User: The target is a putative integral membrane protein from Rhodobacterales, and the binder is a 68-residue minibinder.

Target sequence: MLRSPLRRQYFIAASMLFLTQLPLPALAGFRVCNQTLDVVNIAVGNWDHDGWETSGWWVAGPNQCAEVIEADLSARYVYVYAQDVFRNPMFDGDTIMCVDAAEFRIRGKEDCLQRGKIAARFREVDTQNAKAWTFNIVTLAQ

Starting design: MTLEEMLEIMYEIFYEMLEAFLLSERLSGKEREKKIREFFEQMIAGYTDEQLRILFEKYRRKYLEQKQ

This is the structural model for those sequences.
């Protein structure tokens, strides 16, 4: 009975009512949203009890988001870096931390080149002790 | 050069530049190729034909700069 729009309305309405009665998952962690037309590669840095750590890469297409930290944020400052496919930075930053050419998890932020890593300028993000934060990558003025 | 020829060249460059960032996702070669093509299609969908010609020149220039 594919010609029953009233039945579809009832199912949609019931599903919408069901969704409004259930708690949506609380937003947690650090989300990076790509608001550019480029495909971007994203890295994150933070302090994790044992020291500085950087991780990458998350790839985000236009208008896509990456959940680069999934747990509730426990640190006030999170560091973010992003580049286009040609490794040009999408934004500036003042904190030097380490990345690598492929997937990485790097401990420490000192001596990147001496350790065979790449030094990159991360943006320091003040999450204001929120348990969740969204950082938006936007197009620089052209 | 036709726009289709420009898109083919851009895709080859895009594939080479993005592949390394996806090696660690535990994807098969076929799955990785599909994912890269999907990212490319998402990117070019946001451009008009004229903007794609400009993007092609950017891609060609940036790729040549990396080969120096």
């Amino acid at each position: 009975m594919l010609r029953s729009p009233l039945r579809r309305q009832y199912f949609i309405a019931a599903s919408m009512l069901f969704l409004t009665q259930l708690p949506l998952p609380a937003l947690a962690g650090f989300r990076v949203c790509n608001q550019t037309l480029d495909v971007v590669n994203i890295a994150v840095g933070n302090w994790d009890h044992d020291g500085w750590e950087t991780s990458g890469w998350w790839v985000a297409g236009p208008n896509q988001c990456a959940e680069v930290i999934e747990a509730d944020l426990s640190a006030r400052y999170v560091y973010v870096y992003a580049q286009d496919v040609f490794r040009n930075p999408m934004f500036d930053g003042d904190t030097i931390m380490c990345v690598d050419a492929a997937e990485f998890r790097i401990r420490g932020k000192e001596d990147c080149l001496q350790r065979g890593k790449i030094a990159a300028r991360f943006r320091e993000v003040d999450t204001q002790n929120a348990k969740a934060w969204t950082f938006n990558i936007v197009t620089l003025a052209q | 050069m036709t726009l289709e020829e420009m898109l083919e060249i851009m895709y080859e460059i895009f594939y080479e530049m993005l592949e390394a960032f996806l090696l660690s996702e535990r994807l098969s070669g076929k799955e990785r190729e599909k994912k890269i093509r999907e990212f490319f299609e998402q990117m070019i969908a946001g451009y008009t034909d004229e903007q794609l010609r400009i993007l092609f020149e950017k891609y060609r220039r940036k790729y040549l700069e990396q080969k120096q």

How does this design sit on the target?

Reply: Every structure and binding outcome here is computed, not measured. The binder has three helices. On the first, I13, F14 and M17 cover the target's V85 and F86, while F14, L18 and L22 cover its V39 and V59. Binder F21 lies against target N41, W57 and R87, and S24, in the next loop, meets target E103.

On the second helix, F39 spans target V39, V59, A60 and G61, M43 meets V39, and Q42 hydrogen-bonds to target Q64. The binder's loop residue Y47 rests on target L37. From the third helix, Y59 and K62 flank target F86, and Q66 hydrogen-bonds to its backbone. This design is the first incumbent, the one to beat.

User: Is the F14V+L18V+Y47V+Q66M design predicted to outperform it at binding?

Reply: No, it underperforms by a wide margin. It has no reliable pose, so its contacts cannot be read. Shrinking the side chains that cover target L37, V39, V59 and V85 plausibly removes too much hydrophobic surface, though no single substitution can be blamed.

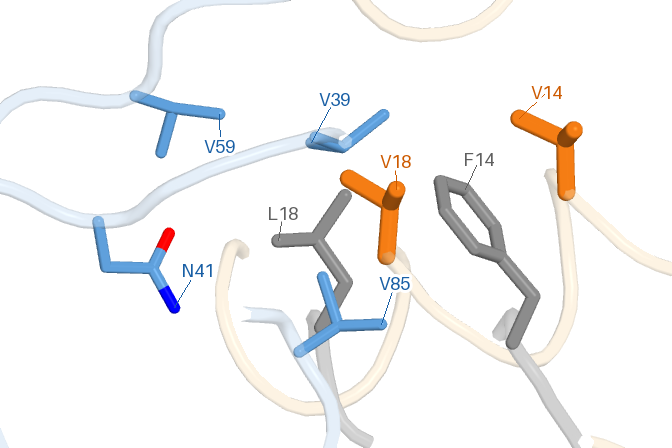
Binder substitutions L18V and F14V beside target V39, N41, V59 and V85, with old side chains gray, new ones orange and target residues blue. Throughout, dashed lines are the polar contacts of just the one model drawn; a bond that most other predictions lack is treated as absent in the text.

User: Can Y47R out-bind the incumbent in the predictions?

Reply: Yes, it can, and it becomes the incumbent. Arginine keeps the tyrosine's contact with target L37, adding a hydrogen bond to that residue's backbone and a salt bridge to target D38. Binder Y59 also reaches target V85. A long, positive side chain appears to suit this acidic loop.

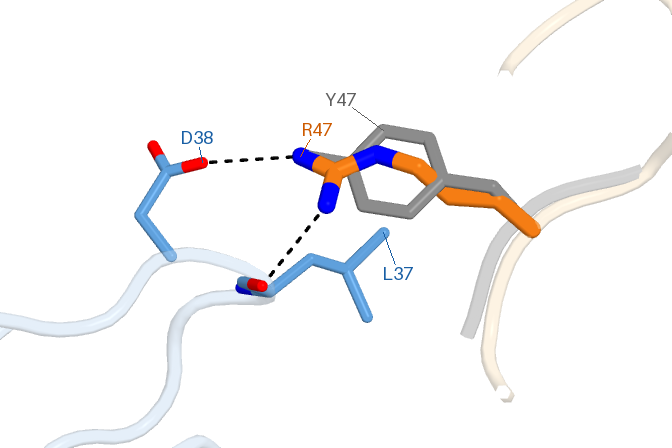
Y47R beside target L37 and D38, with the old binder laid onto the new pose.

User: Does I13F+E33F+E38Y+Y63I sacrifice predicted binding strength?

Reply: Yes, strength is sacrificed. Binder F13 still meets target F86 and Y38 gains a hydrogen bond to target Q64, while F33 and I63 make no lasting contact. The pose shifts, bringing binder K58 to target D84 and F86, but M17 and Q66 lose F86, and Y59 loses V85. Those losses may outweigh the gains.

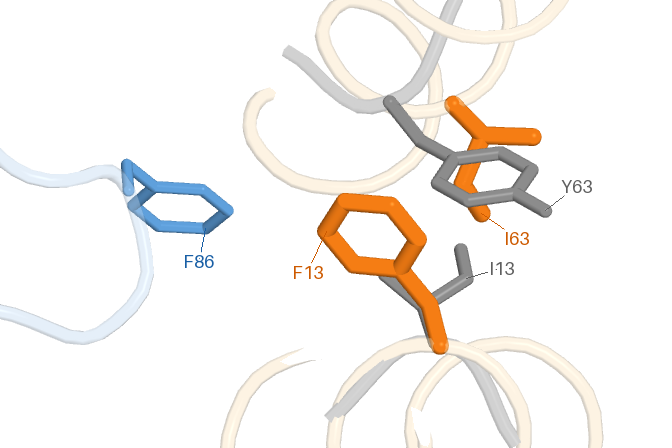
I13F and Y63I around target F86, with the old binder laid onto the new pose.

User: Is modelled binding stronger or weaker with F21T+L23R?

Reply: Stronger, so both substitutions join Y47R in the incumbent. Threonine gives up the phenylalanine's contact with target R87, but stays against N41 and W57 and hydrogen-bonds to N41. Binder R23 grazes target A102 and E103, where leucine has no regular partner. A small polar residue may fit better beside N41, though the two effects cannot be separated.

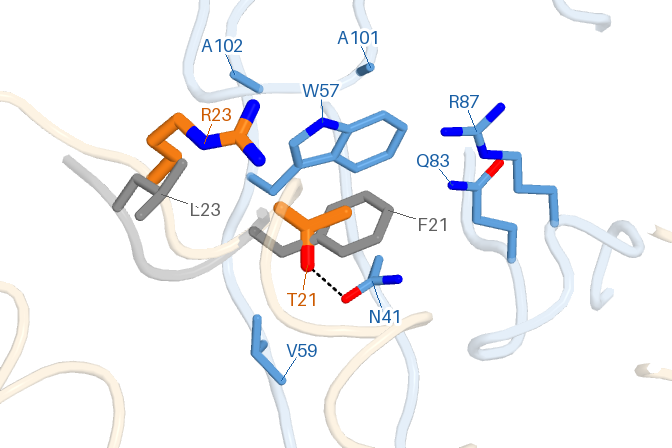
F21T and L23R with target N41, W57, V59, Q83, R87, A101 and A102.

User: Is predicted binding diminished with L22Y+F39V?

Reply: Yes, diminished. Binder Y22 still meets target V59, but the valine at binder position 39 no longer reaches target A60 and G61. Hydrogen bonds to target N41 and Q64 disappear, despite new contacts elsewhere. Either substitution could be responsible.

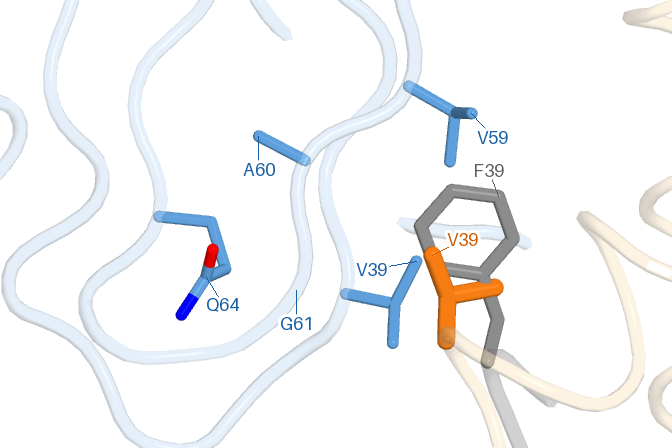
Binder F39V beside target V39, V59, A60, G61 and Q64.

User: Is A20E+Q42M+R47Y+K58R expected to outperform the incumbent?

Reply: No, they perform alike, and the incumbent stays. In a shifted pose, binder E20 settles against target A101, and M42 trades the hydrogen bond to target Q64 for packing along G61, P62 and Q64. Binder position 47 loses its polar bonds, but R58 takes over the salt bridge to target D38, which may compensate.

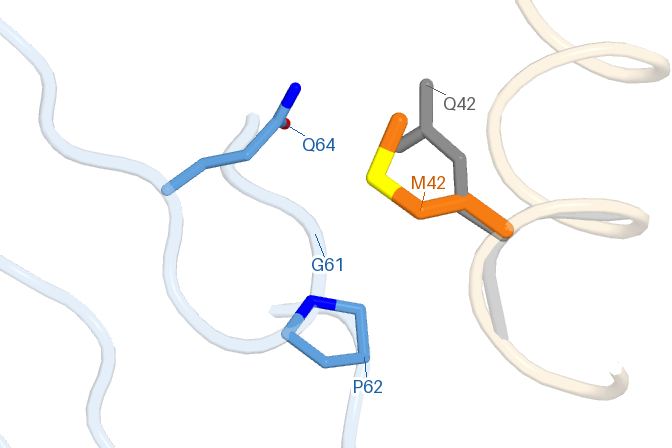
Q42M beside target G61, P62 and Q64, with the old binder laid onto the new pose.

User: Can M17V+L64A out-bind the incumbent?

Reply: No, the prediction is a tie. Valine touches target V85 and F86 as methionine does, and binder position 64 stays off the interface. Hydrogen bonds to target N41 and F86 lapse, as does binder L18's contact with target V39, at no evident net cost.

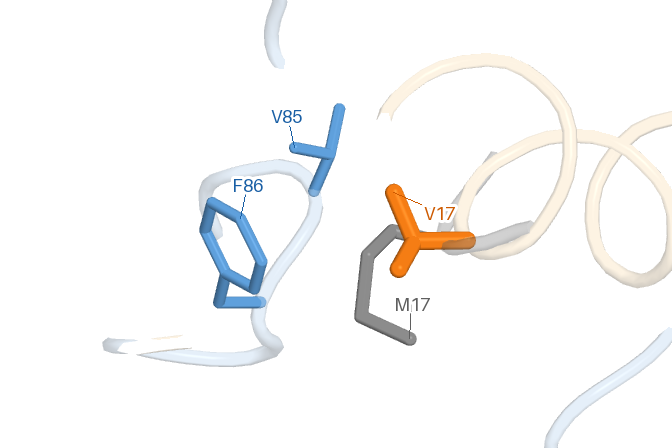
M17V beside target V85 and F86.

User: Does R23L+Q42L+R47L+K58N sacrifice binding strength?

Reply: No, computed strength is preserved, though a tie is not carried forward. Binder L47 and N58 leave target L37 and D38 unattended. Meanwhile binder L23 meets target A102, L42 lies against target P62 and Q64 without the hydrogen bond, and K62 pairs with target D84. These gains may offset losing R47.

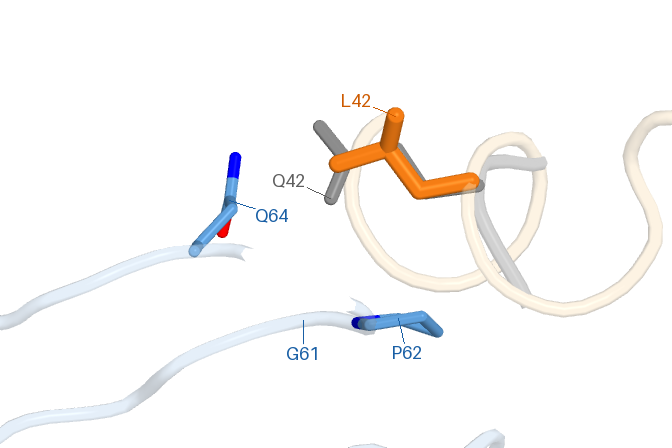
Q42L beside target G61, P62 and Q64.

User: Which word fits the predicted binding of M17L+F39V, stronger or weaker?

Reply: Neither; it is about equal. Binder L17 keeps target V85 and F86, and the new valine holds target V39, V59 and G61, losing A60. Since F39V is tolerated here, L22Y becomes the likelier culprit in the earlier pair, although neither is isolated.

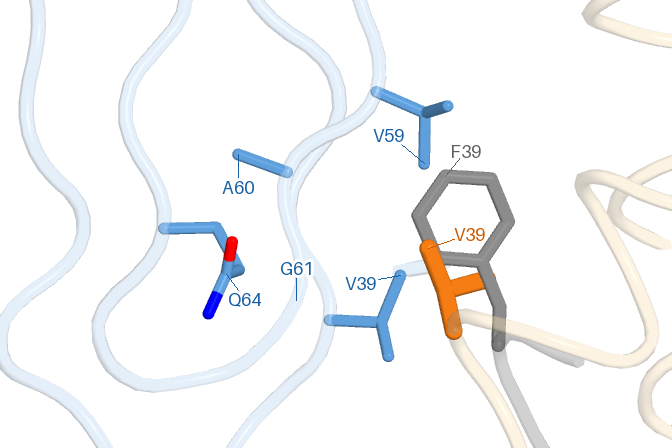
Binder F39V with target V39, V59, A60, G61 and Q64.

User: Is binding diminished with I13L+L22Q+R23E+F39W?

Reply: Yes, predicted binding is greatly diminished. No dependable pose emerges, so contacts cannot explain it. Possible causes include a polar glutamine by target V59, a negative charge near target E103, and the tryptophan's bulk.

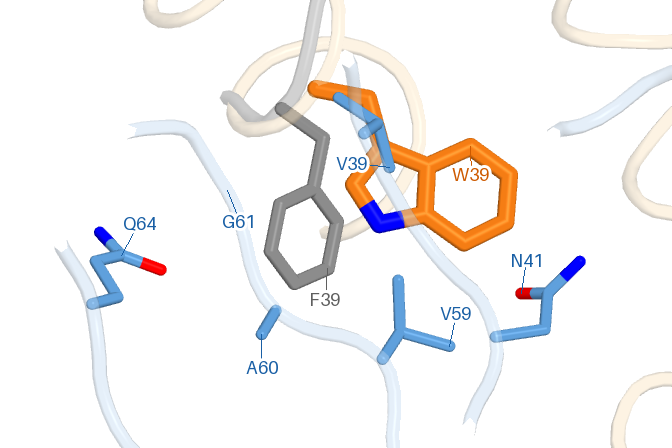
Binder F39W with target V39, N41, V59, A60, G61 and Q64, the variant laid onto the earlier design's pose.

User: Does F14Y+Q66V outperform the incumbent in modelled binding?

Reply: No, it underperforms badly. Binder Y14 keeps target V39 but loses V85, and V66 only skims target F86, without the backbone hydrogen bond. Binder M43 also leaves target V39. The tyrosine's hydroxyl may be unwelcome between two valines, though Q66V could contribute.

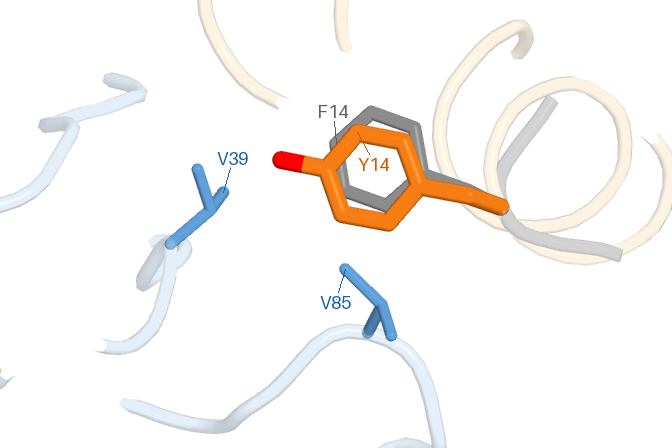
F14Y beside target V39 and V85.

User: Can E16D+A20E+E31Q+Q66Y out-bind the incumbent?

Reply: Yes, it is predicted to, and all four substitutions are carried forward. Where alanine only brushes the target, binder E20 forms a salt bridge with target R87 and rests on A101. Binder Y66 exchanges the bond to target F86's backbone for packing and a hydrogen bond with R87. Elsewhere, binder K58 pairs with target D38 and Y63 meets F86, while T21 loses its hydrogen bond. Binder D16 and Q31 make no lasting contact, so engaging R87 from two helices is a plausible explanation, though not an isolated one.

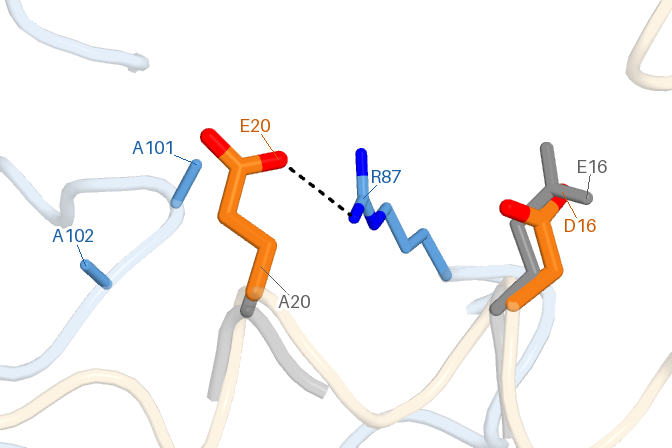
A20E and E16D with target R87, A101 and A102.

User: Does F39W alone sacrifice binding strength?

Reply: Yes, predicted strength falls. Tryptophan keeps target V39 and V59 and hydrogen-bonds to Q64, but leaves A60 and G61. Binder R23, K58 and Y63 also lose their respective links to target E103, D38 and F86. The larger ring seems to fit poorly, unsettling distant contacts.

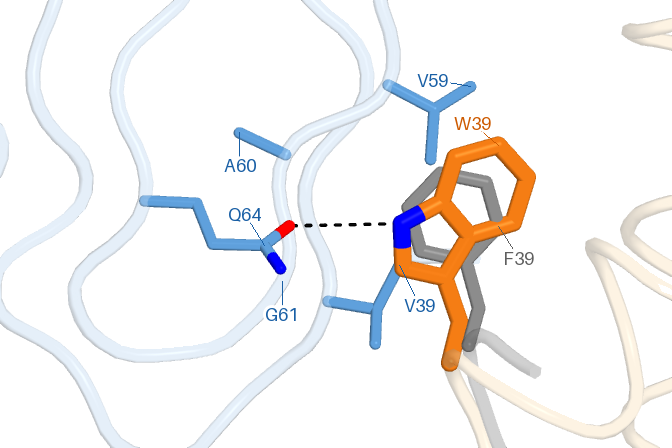
Binder F39W beside target V39, V59, A60, G61 and Q64.

User: Is F14Y+T21I+R26H+Y66M expected to be a stronger or weaker binder?

Reply: Much weaker. Binder Y14 loses target V85 and hardly reaches V39, I21 loses target W57, H26 lacks the arginine's salt bridge to target E103, and M66 leaves target R87 for F86. Both designs containing F14Y fare very poorly, which casts suspicion on the hydroxyl without proving its role.

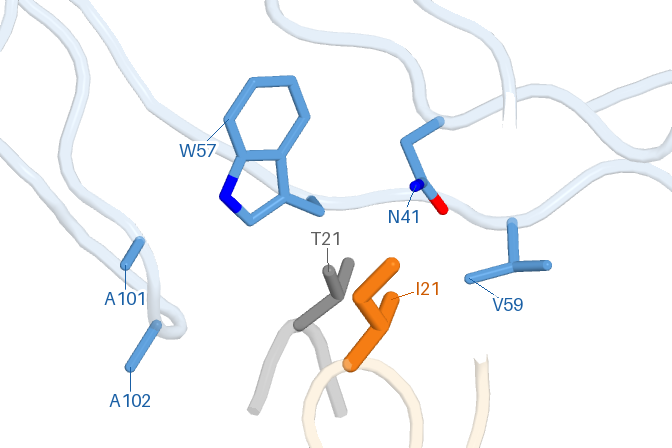
T21I with target N41, W57, V59, A101 and A102.

User: Is computed binding diminished with M17A+F39E?

Reply: No, it is undiminished, but no better. Even alanine at binder position 17 reaches target V85 and F86. Glutamate retains only target V59 from the phenylalanine's patch, and binder R47 loses its salt bridge. New contacts from binder Q42 and M43 to target P62, and from Y66 to target F86, may make up the difference.

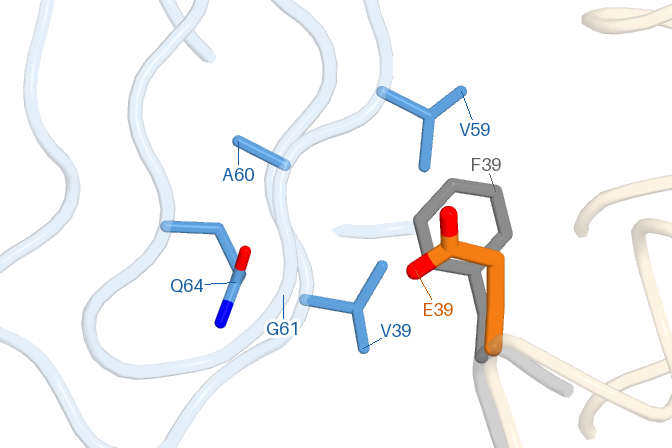
Binder F39E beside target V39, V59, A60, G61 and Q64.

User: Does L22E outperform the incumbent at binding?

Reply: No, it is predicted to underperform. Leucine sits against target V59, whereas glutamate scarcely reaches it. Binder R23 and S24 also lose their hold on target E103, although T21 regains its hydrogen bond to N41. A carboxylate is probably a poor partner for valine, and it may disturb the adjoining binder loop.

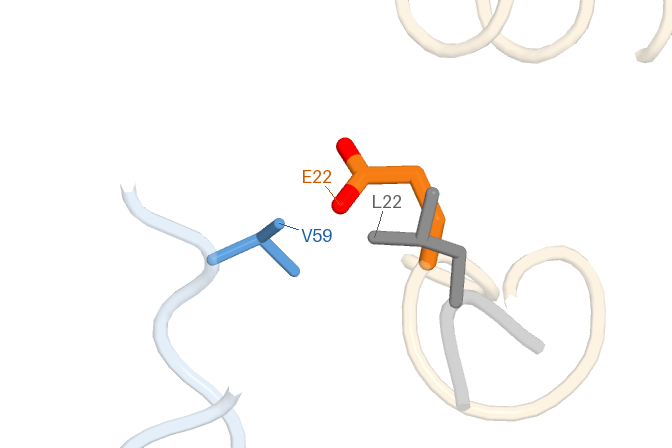
L22E beside target V59.

User: Can F39L+Q42D out-bind the incumbent?

Reply: No, it ties in the predictions. Leucine covers target V39 and V59 without A60 and G61, and aspartate preserves the hydrogen bond to target Q64. Binder L18 switches from target V59 to V85. Again, binder position 39 seems not to require a ring.

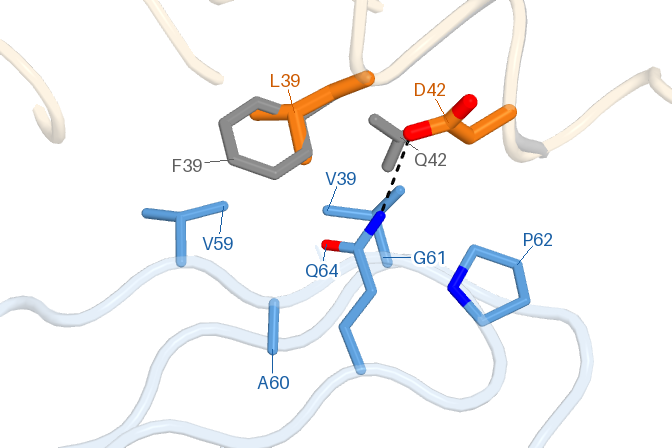
Binder F39L and Q42D with target V39, V59, A60, G61, P62 and Q64.

User: Which design is best overall?

Reply: The one carrying E16D+A20E+F21T+L23R+E31Q+Y47R+Q66Y. Its predicted binding is far better than the starting design's, and its interface is modelled with confidence.

Final design: MTLEEMLEIMYEIFYDMLEETLRSERLSGKQREKKIREFFEQMIAGRTDEQLRILFEKYRRKYLEYKQ

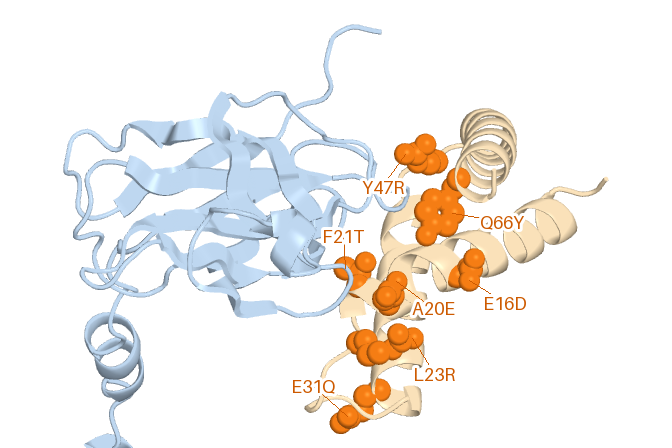
The whole final complex, with the target pale blue, the binder pale orange and side chains that differ from the start as orange spheres.

User: What does this target want from a binder?

Reply: The predictions favor a hydrophobic center with polar partners around it. In the center, binder F14 bridges target V39 and V85, L18 and L22 cover target V59, and I13, M17, Y59, K62 and Y63 surround target F86.

At the rim, the clearest gain is arginine at binder position 47, facing target L37 and D38, although other contacts can apparently replace it. The predictions also favor binder E20 and Y66 around target R87, a small threonine at position 21 against target N41 and W57, and R23, which joins S24 and R26 at target E103. These substitutions arrive in groups, so their individual worth is uncertain.

Binder positions 17, 39 and 42 are permissive in the combinations tried: 17 accepts smaller hydrophobic residues, 39 accepts valine, leucine or even glutamate, and 42 accepts polar or nonpolar side chains. The predictions disfavor tryptophan at 39 and glutamate at 22, each on its own. Less directly, they argue against tyrosine at 14 or 22, and against shrinking several hydrophobic interface residues to valine at once.